The target is a histidine phosphatase family protein from a Planctomycetota bacterium.

Target sequence: MPTIYLIRHAEPLPPHIWDGSDADRPLSQRGLQQARWMGEHLRRLRVSDFRTASHLRCRQTAEAIADALGMQPTIDPQLHISQSFLIPEVQGTMVWVAHSNNIPGAIHQLGVPGYRCGHASAWKLDFAPDGKLVQSTYIEPEVSP

Starting minibinder sequence: QMSKEEILKEALRRLDAGEDPEAILRDLSGAGFDEALISAFKEAVKNGNIKEMRVVLEAMIEFIRDP

A model of the two together, with the target as the first chain:
Amino acid sequence: MPTIYLIRHAEPLPPHIWDGSDADRPLSQRGLQQARWMGEHLRRLRVSDFRTASHLRCRQTAEAIADALGMQPTIDPQLHISQSFLIPEVQGTMVWVAHSNNIPGAIHQLGVPGYRCGHASAWKLDFAPDGKLVQSTYIEPEVSP
Amino acid sequence: QMSKEEILKEALRRLDAGEDPEAILRDLSGAGFDEALISAFKEAVKNGNIKEMRVVLEAMIEFIRDP
């Protein structure tokens, strides 16, 4: 069944304690735990398309998932914080890591009532062979505060 | 004059004060927010689900603060 996981990056360090470029603001300790949880959740998938936005918090989230999958992501400019993106015709199992400002709009185009977009959350979207959306599932990491 | 974050915080205060959610929805609809989030708030209003209305407003605030 064609499936895409749309994943928001895990929890970053708070902006007010970070004095570098926002693009280089890394994950918090809790964010690393969230990303590892999501990697473990996905570890048995046979992923055919794995992409991430370029901001460090996205790349670090994708790296934890990459460790679990045994597969490296491609940086895709369409997922960048400055972009809106559309979900293409889904084939195989796809995993995309992006931001809370572009994931909700992408799934809304498919009629998903998806306002939730927590840190390291995933929207799992399952499609019929004819491209019709069959199921949407919201997944949150189970990591202590 | 008000930022998007300030508009949402005011909406949350209005909701907690018991103001009519339809009035809040009308004001938010004119303020240039992401249509996915407005649609979610509208659905919560349609269902009369005050708890969900709060959850959506709080999510909107967080997503604007730190995408």

All structures here, and all verdicts on whether a replacement helps or harms binding, come from computation rather than measurement.

## Mutant 1: P67N

Replacing the binder's last residue, P67N, makes predicted binding much weaker than in the starting design, which serves as the reference. The proline ring rests against target I81 and N101, while its backbone hydrogen bonds to target H9 and R57. Asparagine is more polar and more flexible, so it may hold this terminus in place less well. The mutant has no reliable modelled position on the target, and its own contacts are unknown.

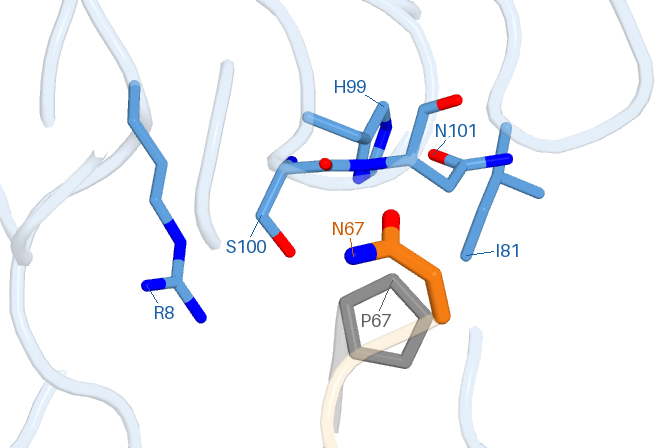
P67N laid onto the earlier design's pose near target R8, I81, H99, S100 and N101, with the old side chain gray, the new one orange and target residues blue. Throughout, dashed lines are the polar contacts of just the one model drawn; the discussion ignores those that don't recur across predictions.

## Mutant 2: S39G

S39G, in the binder's third helix, leaves predicted binding about the same. The serine only grazes target H108, and glycine makes no lasting contact. The hydroxyl appears to contribute little, and the reference keeps S39.

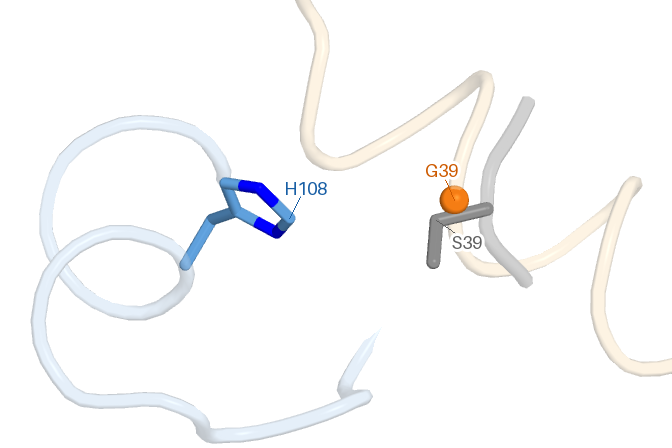
S39G beside target H108.

## Mutant 3: D66Y

The D66Y mutant is level with the reference by the score and is not adopted. In the binder's terminal loop, D66 forms a salt bridge with target R25 but also lies near the like charge of target D22. Tyrosine gives up both the attraction and the repulsion, leans on target P15, and keeps the backbone hydrogen bond to target R8. Binder P67 loses its bond to target R57. These gains and losses may roughly cancel.

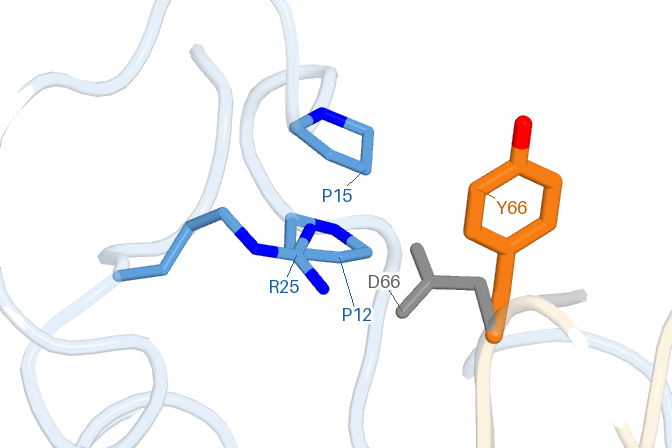
D66Y with target P12, P15 and R25.

## Mutant 4: P67A

P67A is predicted to destabilize the complex severely. No dependable binding arrangement emerges to compare with the proline's fit against target I81 and N101. Alanine is nonpolar yet fares badly, as asparagine does, which suggests that the shape and rigidity of the ring matter. P67 stays.

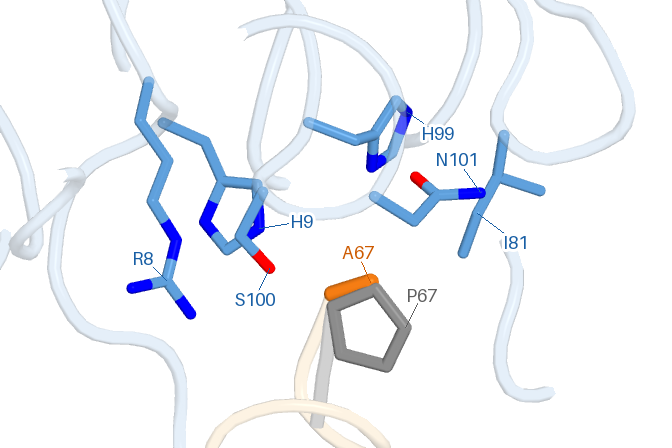
P67A among target R8, H9, I81, H99, S100 and N101.

## Mutant 5: E35N

With E35N in the third helix, predicted binding is essentially unchanged. The glutamate merely brushes target H108, the shorter asparagine has no consistent partner, and binder A40 loses contact with target Y115. The negative charge seems dispensable here, but the reference stays as it is.

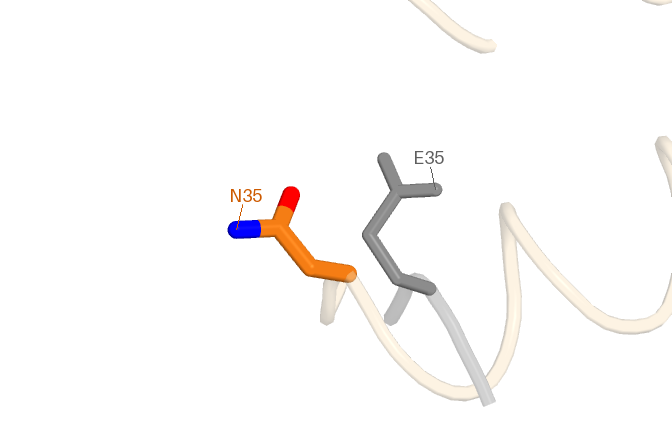
E35N, with no target residue close enough to be drawn.

## Mutant 6: D66G

Predicted binding is far weaker with D66G, and the mutant cannot be placed on the target with confidence. Glycine removes the salt bridge to target R25, but so does tyrosine, which is tolerated. A likelier explanation is that glycine offers no substitute contact and loosens the backbone that bonds to target R8 and leads into binder P67.

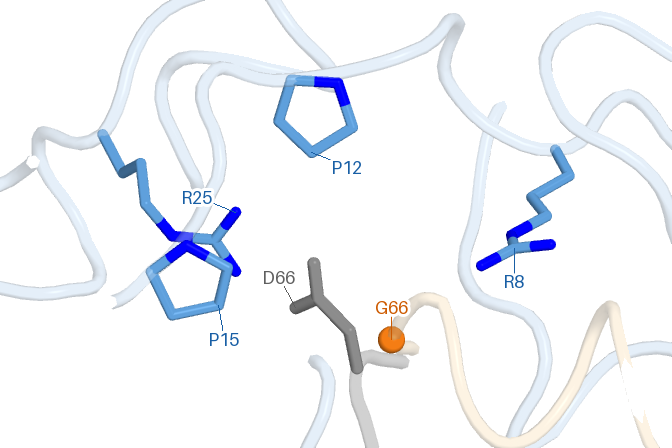
D66G with target R8, P12, P15 and R25.

## Mutant 7: E62Y

E62Y, in the binder's fourth helix, is inferior to the reference by the score. The glutamate forms a salt bridge with target R8, which an uncharged tyrosine cannot reproduce. That loss is a plausible cause, although the mutant's placement is too uncertain to show what the ring does instead.

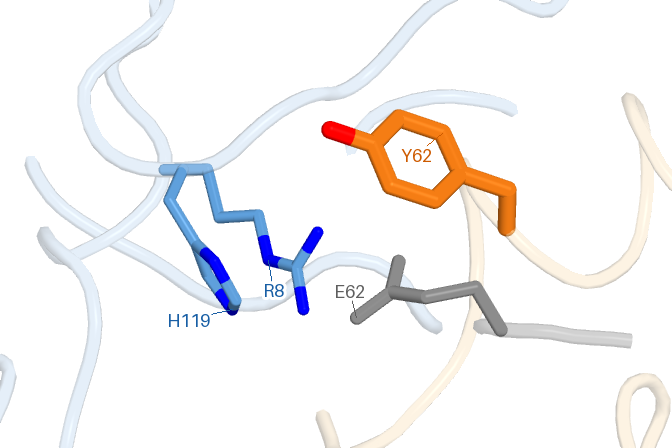
E62Y near target R8 and H119.

## Mutant 8: A36K

The third-helix replacement A36K weakens predicted binding. The alanine methyl sits against P104 and H108 on a target helix, where a long, charged lysine may be hard to accommodate. Crowding is only an inference, since the model settles on no trustworthy arrangement for this mutant.

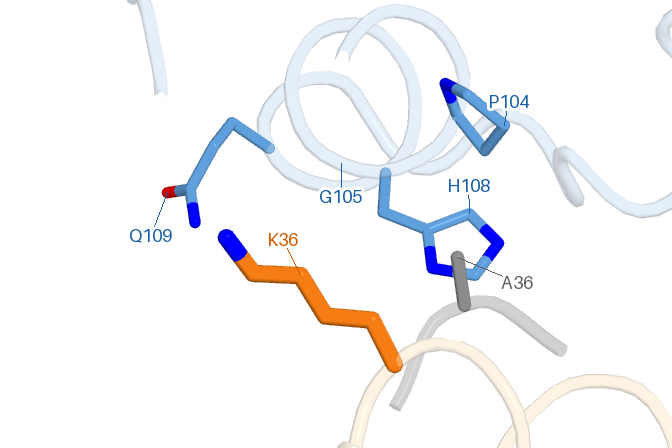
A36K with target P104, G105, H108 and Q109.

## Mutant 9: E35L

E35L is predicted to stabilize the complex greatly, and this mutant becomes the reference. Like the glutamate, leucine makes only glancing contact with target H108. The differences lie elsewhere: binder L37 now meets target P104, and binder P67 gains a backbone-to-backbone hydrogen bond with target S100 while losing its bond to target R57.

Removing the charge is unlikely to be the whole explanation, because asparagine does that without benefit. Leucine is hydrophobic and well suited to helices, so it may steady the third helix and seat the binder better. Its own contact does not account for so large a gain.

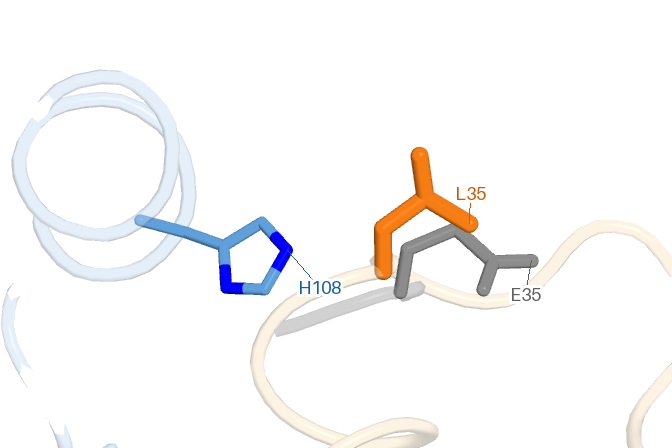
E35L beside target H108.

## Mutant 10: V55A

Adding V55A in the fourth helix gives stronger predicted binding, so the reference now carries both E35L and V55A. Valine and alanine each lie at the fringe of target Y115, and the contacts do not explain the improvement. Alanine is smaller and favors helices more than the branched valine does, which may help this segment settle against the target.

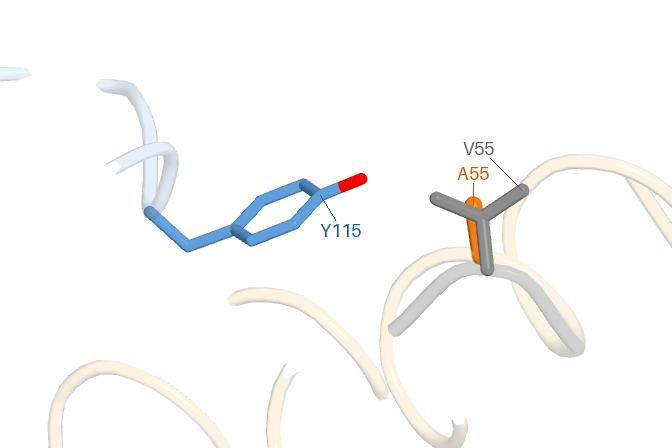
V55A beside target Y115.

## Mutant 11: F63S

F63S is far inferior to the new reference by the score. The phenylalanine, late in the fourth helix, lies against target S100 and C117, whereas serine touches target N101 instead. Binder E62 loses its salt bridge with target R8. Binder A36 trades target P104 and H108 for G105 and Q109, and binder L37 picks up target G105. Such widespread changes suggest that the large aromatic ring helps position both interface helices, a role a small polar side chain cannot fill.

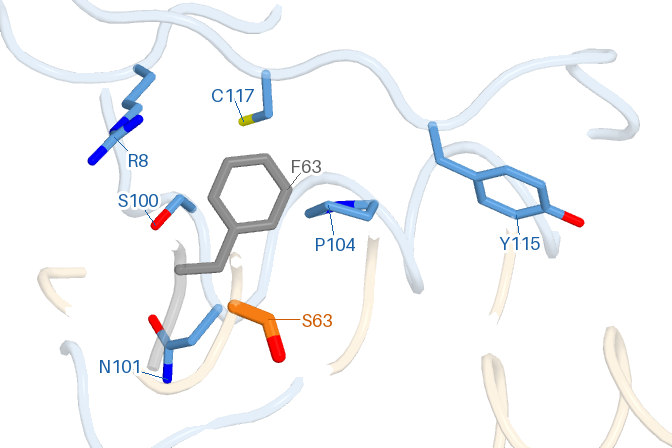
F63S among target R8, S100, N101, P104, Y115 and C117.

## Mutant 12: L37Y

Predicted binding drops sharply with L37Y in the third helix. Tyrosine contacts the same target residues as leucine, P104 and Y115, but binder P67 loses its hydrogen bonding to target S100. The larger ring may wedge the binder out just enough to disturb its terminus. Keeping the same local partners evidently does not guarantee an equally good fit.

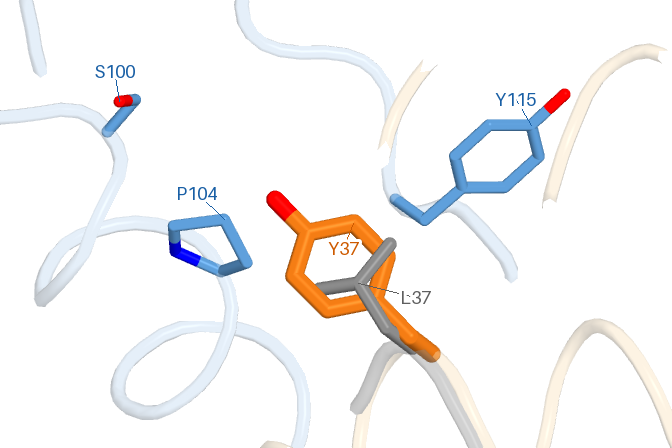
L37Y with target S100, P104 and Y115.

## Mutant 13: A59Q

A59Q, in the fourth helix, is predicted to destabilize the complex. Both side chains rest against target Y115, so the contacts offer no clear reason. A compact methyl may simply suit the aromatic ring better than a longer amide that gains no hydrogen bond to the target.

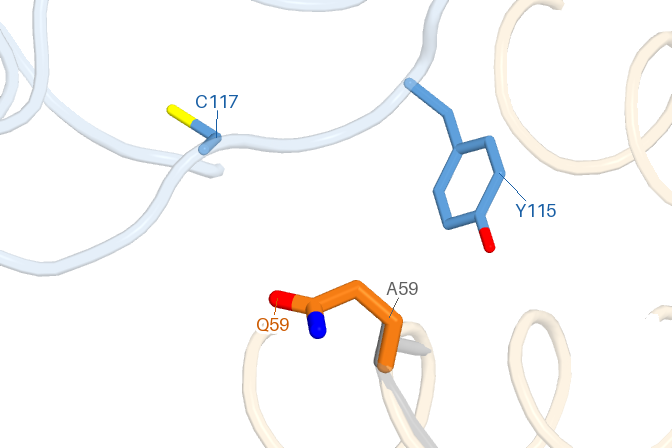
A59Q with target Y115 and C117.

## Mutant 14: A36P

The A36P mutant shows much weaker predicted binding, and the binder shifts on the target. Residue 36 leaves target P104 and H108 for S82, Q83 and N101. Binder L37 and A59 both lose target Y115, and L37 also exchanges target P104 for N101, while binder F63 moves onto target I81 and N101. Proline's ring adds bulk and constrains the backbone, which may prevent the third helix from occupying its usual site.

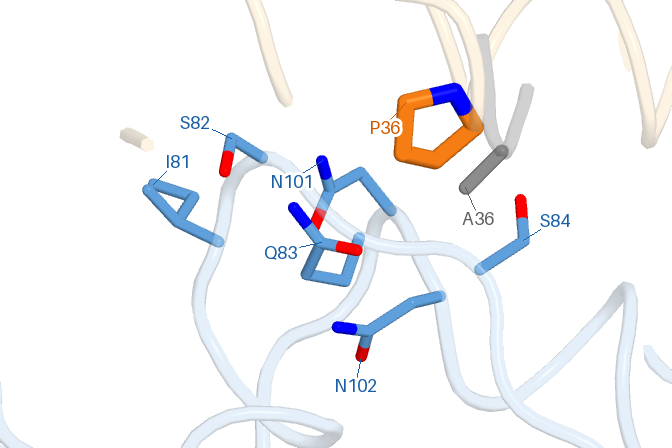
A36P with the old binder laid onto the new pose, near target I81, S82, Q83, S84, N101 and N102.

## Mutant 15: A36Q

By the score, A36Q falls far below the reference. Glutamine keeps the alanine's contact with target H108 and adds hydrogen bonds to it and to the backbone of target V112 and G114. Binder F63 and P67 also gain backbone bonds, to target S100 and R57 respectively. However, residue 36 and binder L37 both lose target P104, and P67 no longer bonds to target S100. The added polar contacts apparently cannot make up for the close fit that alanine allows.

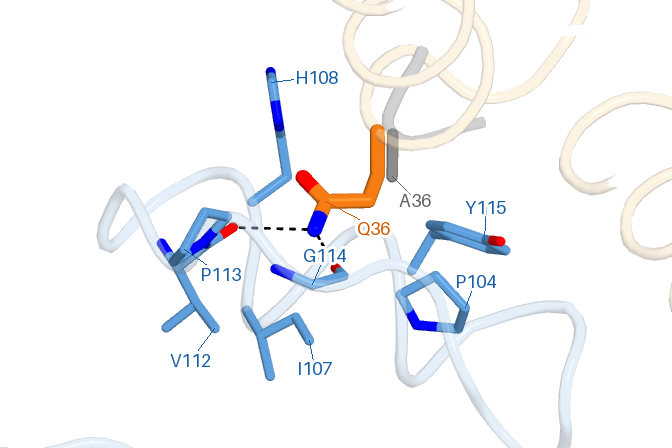
A36Q with target P104, I107, H108, V112, P113, G114 and Y115.

## Mutant 16: A36H

A36H greatly weakens predicted binding. Histidine retains target P104 and H108 and also reaches G105. Yet binder L37 comes away from target P104, and binder P67 loses a backbone hydrogen bond to target S100 while gaining one to H99. Lysine, proline, glutamine and histidine differ widely in chemistry, but all are larger than alanine, which points to limited room at this position.

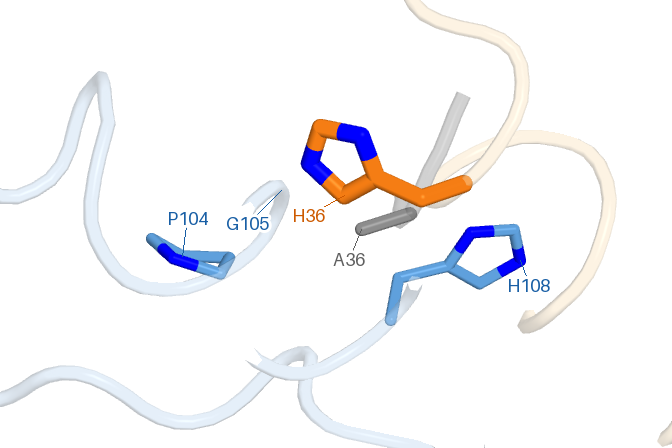
A36H with target P104, G105 and H108.

## The overall best design

The best design is the starting minibinder with E35L and V55A. Its predicted binding is far stronger than at the start, and its interface is modelled with confidence.

Final sequence: QMSKEEILKEALRRLDAGEDPEAILRDLSGAGFDLALISAFKEAVKNGNIKEMRAVLEAMIEFIRDP

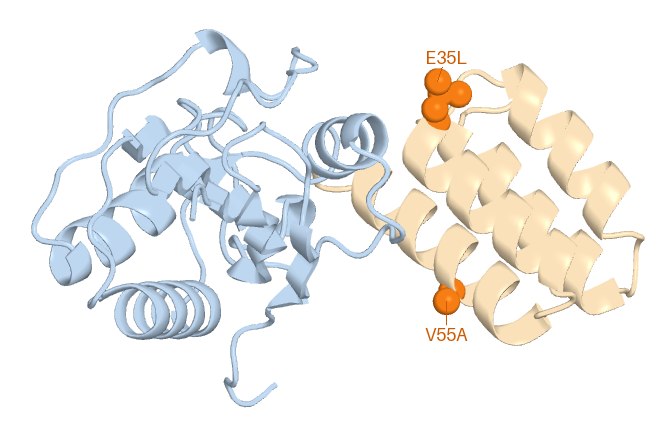
The whole final complex, with the target pale blue, the binder pale orange and the side chains that differ from the start as orange spheres.

## What this target wants from a binder

The predictions favor compact, nonpolar side chains against target P104, H108 and Y115. Binder A36 should stay small, L37 suits its site better than tyrosine, and A59 better than glutamine. Binder A40, V56 and E52 also meet target Y115 in the final model, E52 with a hydrogen bond, though none of these is tested by replacement. At the edge of the interface, leucine is favored at binder position 35 and alanine at 55, while S39 appears to matter little.

Toward the binder's C terminus, the models favor the aromatic F63 against target S100 and C117, and the acidic E62 opposite target R8. Position 66 accepts aspartate or tyrosine. The terminal P67 is best kept, with its ring against target I81 and N101 and its backbone bonded to target H9 and S100.

The changes to avoid, by these predictions, are added bulk at binder positions 36, 37 and 59, loss of the charge at 62 or the ring at 63 or 67, and glycine at 66. New contacts deserve caution when they come at the cost of L37's fit against target P104 or P67's bonding to target S100.